# Nanobody recognition of a CII family protein

The target was a phage regulatory CII family protein from *Bilophila wadsworthia*.

Target sequence: MKEGTPNIGAVCQRLAKHAPSGLSVEQIVYRLGRPYNTLMSELSPLRDTHKFDVNLLIPLMRLAGSTEPLHEMARALGGVYVDFLPVSDAAHPVHG

Starting nanobody, numbered sequentially along the chain: EVQLVESGGGLVQAGGSLRLSCVASGITGNLDVMAWYRQPPGNERDWVATIFDDDLKYADSVKGRFTVSRDNAKNTLYLQMNSLEPEDTATYYCWDLLRGIWGQGTLVTVSS

This is the structural model for those sequences.
Amino acid sequence: MKEGTPNIGAVCQRLAKHAPSGLSVEQIVYRLGRPYNTLMSELSPLRDTHKFDVNLLIPLMRLAGSTEPLHEMARALGGVYVDFLPVSDAAHPVHG
Amino acid sequence: EVQLVESGGGLVQAGGSLRLSCVASGITGNLDVMAWYRQPPGNERDWVATIFDDDLKYADSVKGRFTVSRDNAKNTLYLQMNSLEPEDTATYYCWDLLRGIWGQGTLVTVSS
């Protein structure tokens, strides 16, 4: 049950384990520069002795290929997040 | 300023082939962790493939038909697309997972 304040750590932990980018959790933690057990403890909702560095939030979302934590934060603050894609399909250049 | 520019899209008959390029400019270092995504008309973006150092990963729908490669000397990522089907019609984007930048997209249309 959500109370309007999502557990962003838990969302991030799930994304690290099931990344839509196809990366394994080992590849993600390698590029974040954090050992697996450290990152999992930092993102665990059941532990408060390990603090997740909020500056890793964006790199984690990039490596996982998901902005779900951002969607959850936006919803918790009464908003909606939407991804924008580049608008370039109408002027398709092929000159070789 | 770092930019990714895709090219090589166009109209192709079903069963044909295309090679897409994604040229990175303004970067220091290599293209170590990169991905291809595609957005079919009227649909959400779909993951196509990821290259992580020397490890290649593909969506099931493209395995055996698409191949990712990289030329670090030219700062270029490639997507070789063979045995193209109409459902491969989409705008294709490259994505730098470490630097967090998208390319502008290149349209691929596969006719039957």

Binding was never measured, and every structure and effect described here is a computational prediction.

## The CDR loops around target L23, Q27 and R31

The first variant combined D32S in CDR1 with L97T in CDR3, and predicted binding was reduced relative to the starting design, the initial incumbent. D32 had formed a salt bridge with target R31, while L97 had rested against target L23 and L63. The variant could not be placed reliably, but losing both charge and hydrophobic surface was a plausible cause.

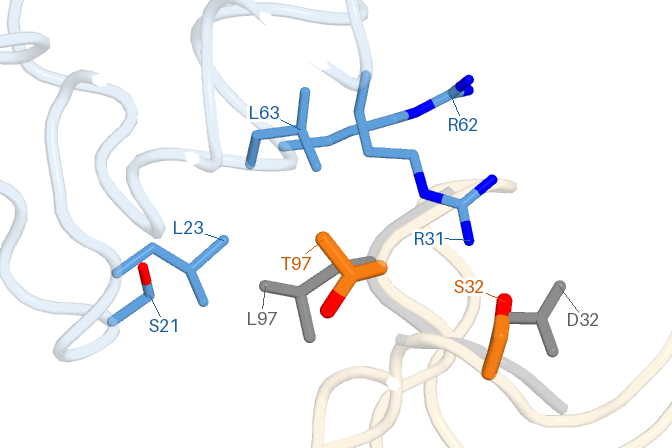
L97T and D32S are overlaid on the incumbent's pose, with old side chains gray, new ones orange, and target residues, including L23, R31 and L63, blue. In every panel, a dashed line is a polar contact in that particular model; the description keeps to bonds found in a majority of the models.

Predicted affinity decreased with D55V in CDR2 and L98R and G100N in CDR3. Valine could not keep the hydrogen bond from D55 to target Q27, and arginine brought a positive charge where L98 had touched target R31, possibly causing repulsion. G100 had only grazed target R62. The new contacts remained uncertain.

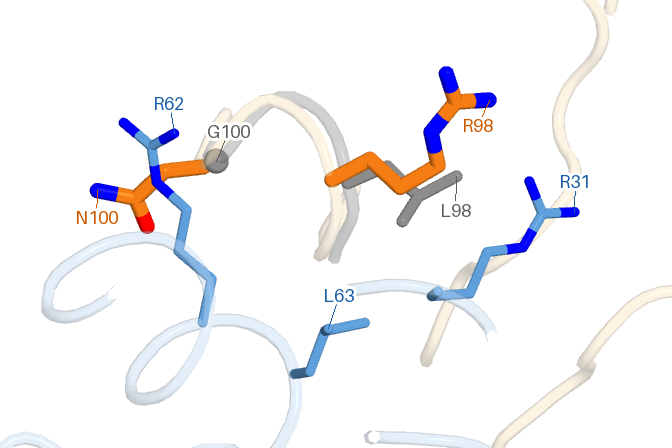
L98R and G100N are overlaid on the incumbent's pose beside target R31, R62 and L63.

The pairing of F52Y in CDR2 with L97N was computed to be unfavorable. F52 had nestled among target L23, Q27, Y30 and R31. Both mutations added polar groups where nonpolar side chains had met the target, which may have been costly, although no dependable binding mode emerged.

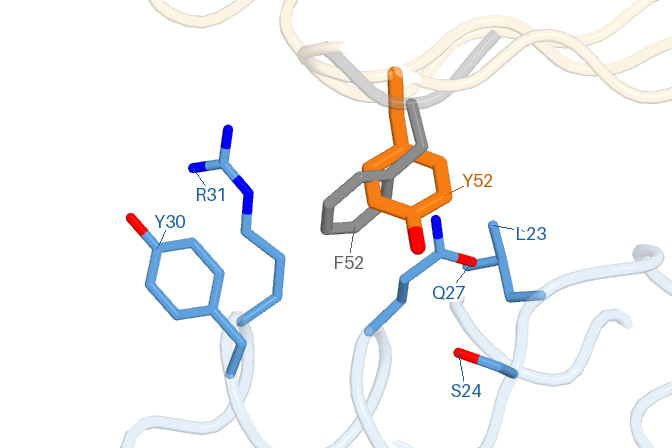
F52Y is superimposed on the incumbent's pose among target L23, Q27, Y30 and R31.

A variant carrying V33A in CDR1, F52I and G100R lowered predicted affinity. V33 had only brushed the target, so the loss of the broad ring at 52 seemed a likelier cause, along with a new positive charge near target R62. The modelled complex was too uncertain to decide.

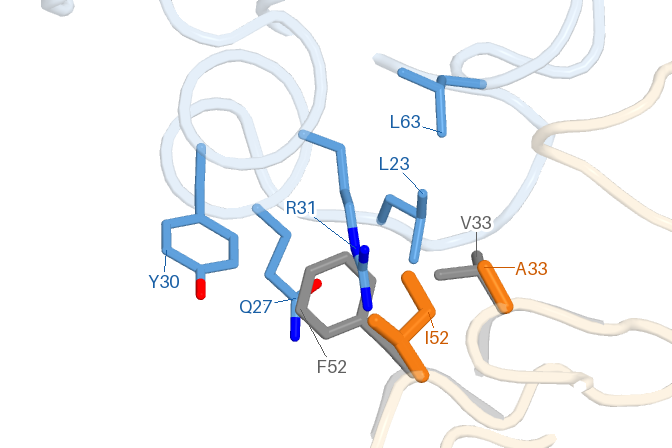
F52I and V33A are superimposed on the incumbent's pose near target L23, Q27, Y30, R31 and L63.

With D32Y, F52I and L98D together, predicted binding was reduced. Tyrosine removed the charge that had paired with target R31, and isoleucine removed the ring beside it. Aspartate at 98 might have offered that arginine another partner, but no reliable arrangement showed it doing so.

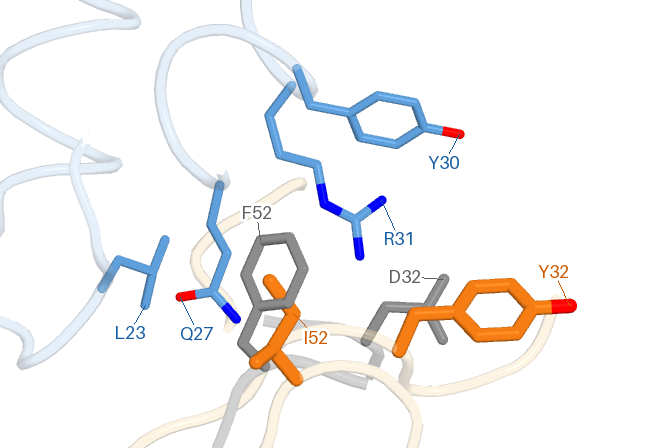
F52I and D32Y appear with target L23, Q27, Y30 and R31.

The CDR2 mutations T50W and D55S decreased predicted affinity. T50 had hydrogen-bonded to the backbone of target S21 and lain against target L23. Tryptophan lacked its hydroxyl and may have been too bulky, while serine at 55 may have fallen short of target Q27. The variant's placement was unresolved.

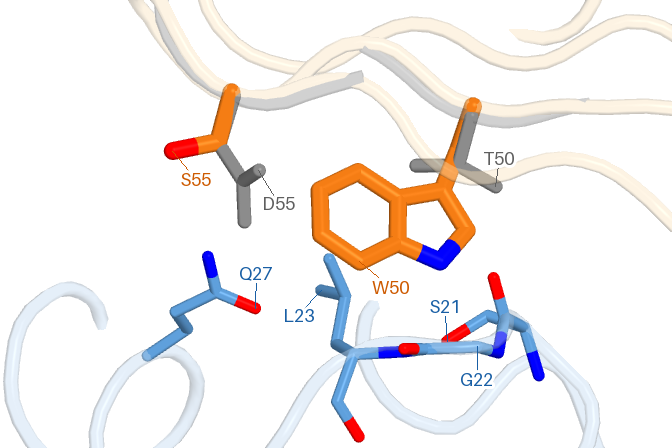
T50W and D55S are laid onto the incumbent's pose beside target S21, G22, L23 and Q27.

Combining F52G, D55S and L98Y was computed to be unfavorable. Glycine stripped away the side chain at 52, serine changed the partner of target Q27, and tyrosine put a ring where leucine had met target R31. No trustworthy complex emerged, though lost packing at 52 was a reasonable suspect. The starting design remained the incumbent.

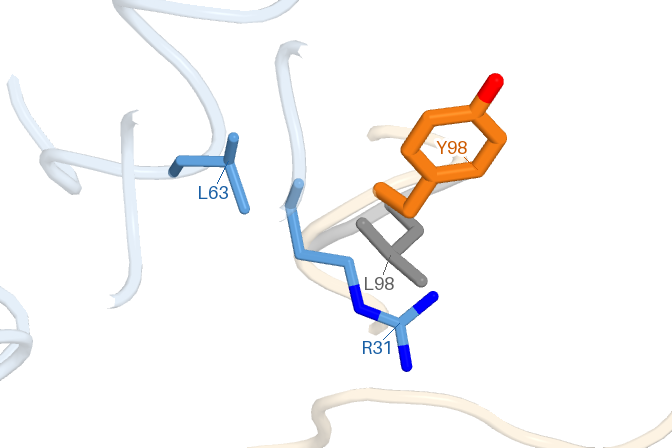
L98Y is laid onto the incumbent's pose near target R31 and L63.

## CDR3 and the target surface from R31 to G65

Predicted binding improved with D32N, L98D and G100W, and this variant became the incumbent. The salt bridge to target R31 changed hands: neutral N32 only skimmed the arginine, whereas D98 paired with it. W100 laid its large ring against target R62 and G65, where glycine had offered almost nothing.

The nanobody also shifted. Its D53 lost a salt bridge to target R31, framework Q39 and R45 left target L85, and framework Y93 reached target V87. The gains apparently outweighed the losses, but no single mutation could be credited, and L98D had already appeared in an unfavorable combination.

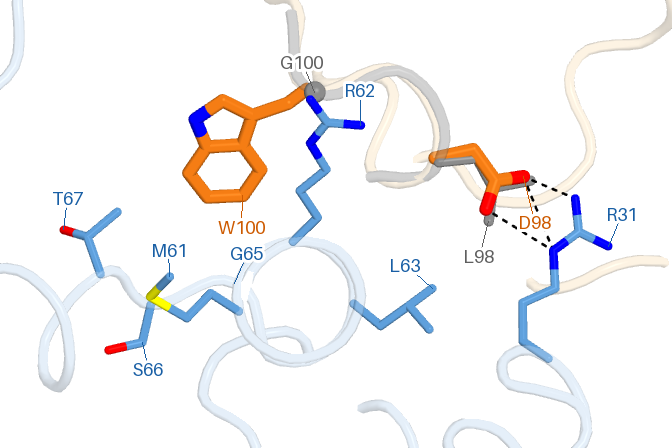
G100W and L98D appear with target residues including R31, R62, G65 and T67.

Against this incumbent, F52W with the CDR3 mutation W95F greatly reduced predicted binding. The larger ring at 52 still met target L23, Q27 and R31 but lost target Y30, and binder Y93 lost target V87. Neither residue at 95 made a stable target contact in this background. A poorer fit at 52 was plausible, as was an effect of 95 on loop shape.

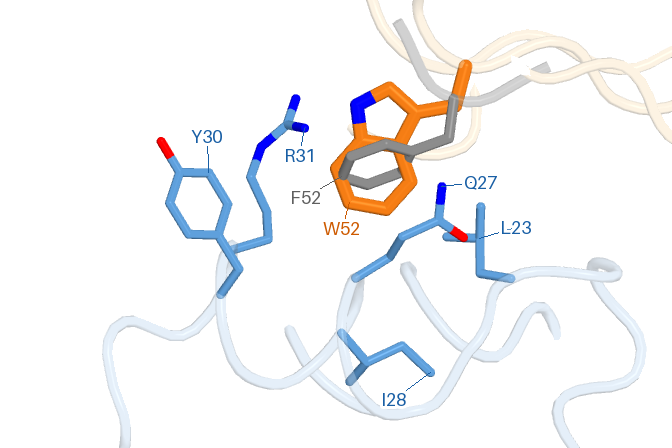
F52W is shown among target L23, Q27, I28, Y30 and R31.

V33I together with L97S decreased predicted affinity. I33 kept valine's contact with target R31 and added target L23. L97, which now lay against target S21, gave way to a serine that hydrogen-bonded to the backbone of target R62. As the nanobody shifted, its W95 and W100 gained contacts, while T50 lost target L23 and Y93 lost target V87. These mixed changes did not clearly explain the result.

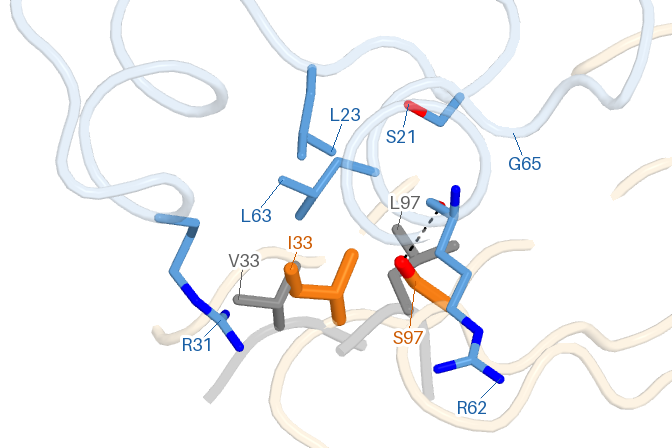
V33I and L97S are shown with target residues including S21, L23, R31 and R62.

The variant with F52M and L97I was computed to be unfavorable. Methionine retained target L23, Q27 and Y30 but lost target R31, suggesting that a flexible chain covered this patch less well than a flat ring. Position 97 moved from target S21 to target L63. In the shifted complex, framework Y37 replaced Y93 against target V87 and framework R45 reached target L85 and S88, evidently without compensating.

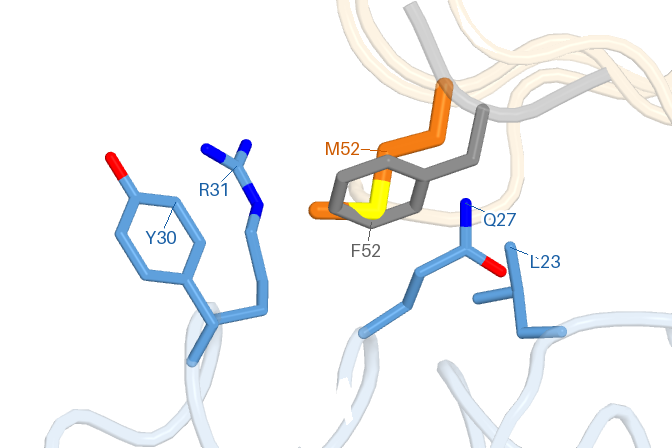
F52M is shown beside target L23, Q27, Y30 and R31.

Predicted affinity fell sharply with F52T, K57Q and W100F. The mutations shrank the side chain at 52, changed the CDR2 lysine that had hydrogen-bonded to target Q27, and trimmed the ring that had covered target R62 and G65. Weakening two packing sites at once may have been responsible, but the variant had no well-defined placement.

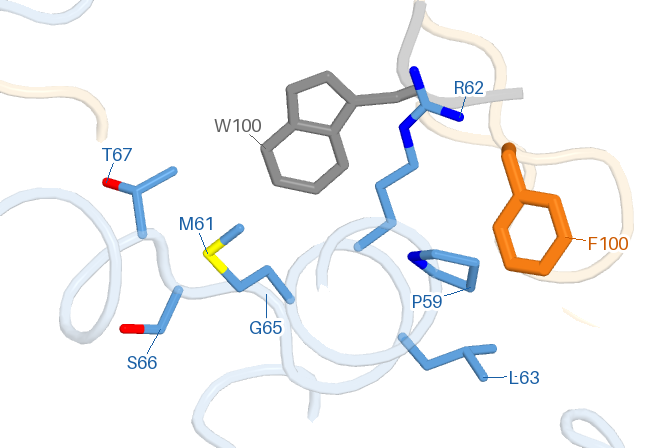
W100F appears with target residues including R62, G65 and T67.

## CDR2 and the target stretch from S21 to R31

Introducing N32L, D55L and R99L reduced predicted binding. Leucine at 55 could not hydrogen-bond to target Q27, a likely cost. Position 32 stayed at the fringe of target R31, and L99 in CDR3 just reached target R62, whereas R99 had held no lasting contact. Binder K57 gained a hydrogen bond to the backbone of target G22, and Y93 lost target V87.

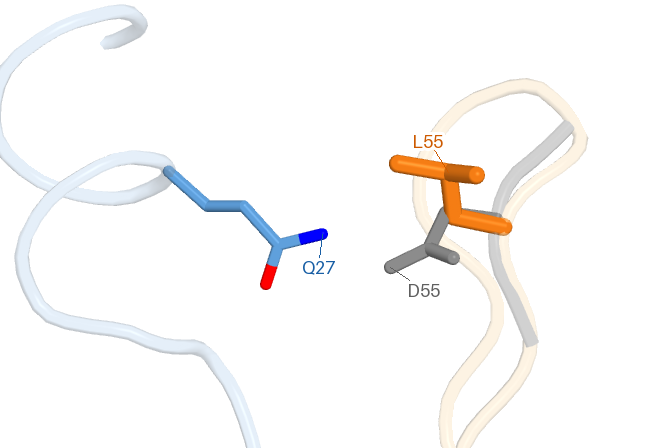
D55L is shown next to target Q27.

With L31I, D55E and K57S, predicted affinity increased, and all three passed into the new incumbent. Glutamate kept the hydrogen bond to target Q27 on a longer side chain. S57 gave up lysine's bond to that glutamine for one to the backbone of target G22. Position 31 in CDR1 made no stable contact before or after, and a shift moved binder Y93 from target V87 to P86. The rearranged hydrogen bonds may have fitted better, though their effects were not separated.

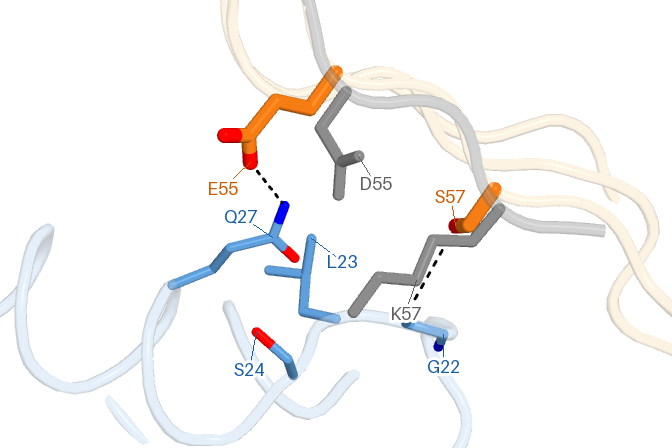
K57S and D55E are shown with target G22, L23, S24 and Q27.

The combination of T50I, F52W and D98S was computed to be strongly unfavorable. Isoleucine lacked the hydroxyl suited to the backbone of target S21, serine could not form the salt bridge with target R31, and tryptophan enlarged the ring at 52. Any of these could have contributed, and the resulting geometry was uncertain.

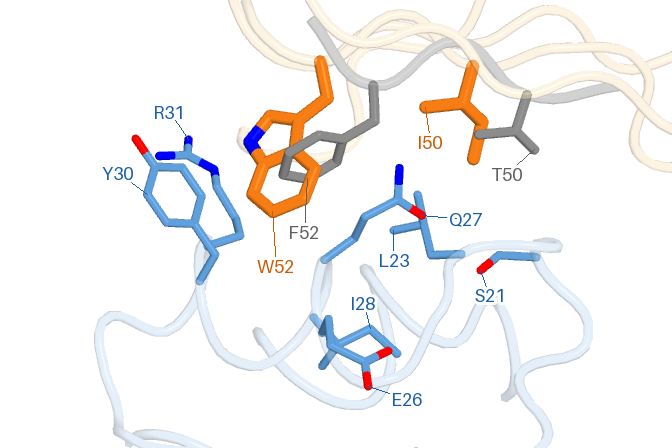
F52W and T50I appear with target residues including S21, L23, Q27, Y30 and R31.

D53L with W95L improved predicted binding, and both were kept. D53 had by then only grazed target R31, and leucine lightly touched target Y30 and R31. Neither tryptophan nor leucine at 95 held a stable target contact. The contacts did not explain the gain, although removing a poorly paired charge at 53 may have helped.

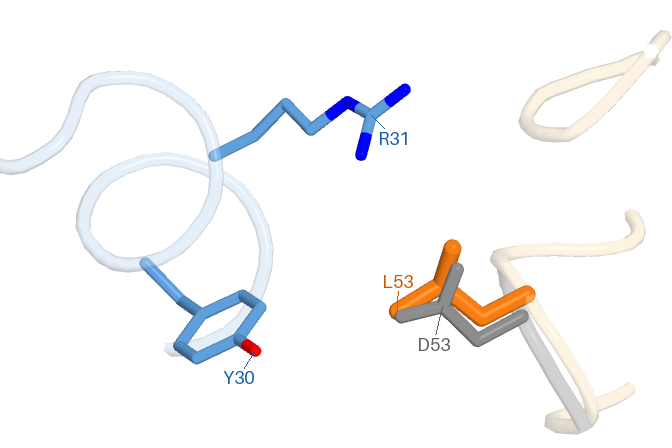
D53L is shown beside target Y30 and R31.

## The interface as a whole

The best design carried L31I, D32N, D53L, D55E, K57S, W95L, L98D and G100W. Its predicted binding was greatly improved over the start, and its interface was modelled with confidence.

Final sequence: EVQLVESGGGLVQAGGSLRLSCVASGITGNINVMAWYRQPPGNERDWVATIFLDELSYADSVKGRFTVSRDNAKNTLYLQMNSLEPEDTATYYCLDLDRWIWGQGTLVTVSS

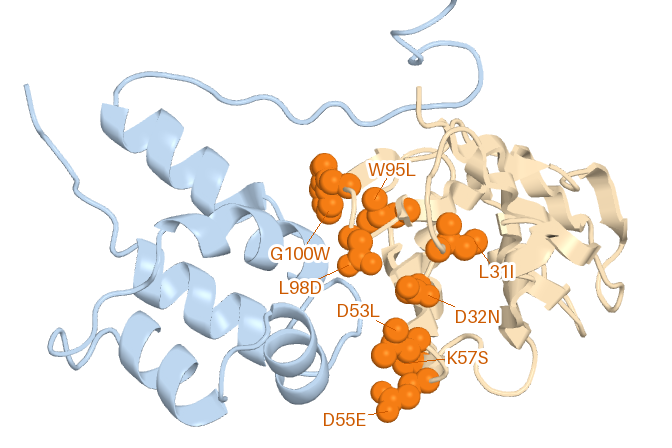
The final complex is shown with the target pale blue, the binder pale orange, and side chains that differ from the start as orange spheres.

The predictions favored a binder with two aromatic anchors: phenylalanine at 52 among target L23, Q27, Y30 and R31, and tryptophan at 100 across target R62, G65 and T67. They also favored acidic side chains at 98, pairing with target R31 while the binder backbone bonded to target R62, and at 55, hydrogen-bonding to target Q27.

Along the target's P20 to L23 loop, the preferred design offered hydrogen-bonding side chains to the backbone, through Y37, W47 and the compact T50. Aliphatic V33 and L97 met target R31 and S21 respectively, and framework R45 and W102 rested on target L85 and P86.

The predictions disfavored every variant that replaced F52 or L97, enlarged T50, or put a neutral residue at 55, as well as those that gave up D98 or W100 once acquired. Because mutations always came in groups, these were patterns across combinations, of which keeping phenylalanine at 52 had the broadest support.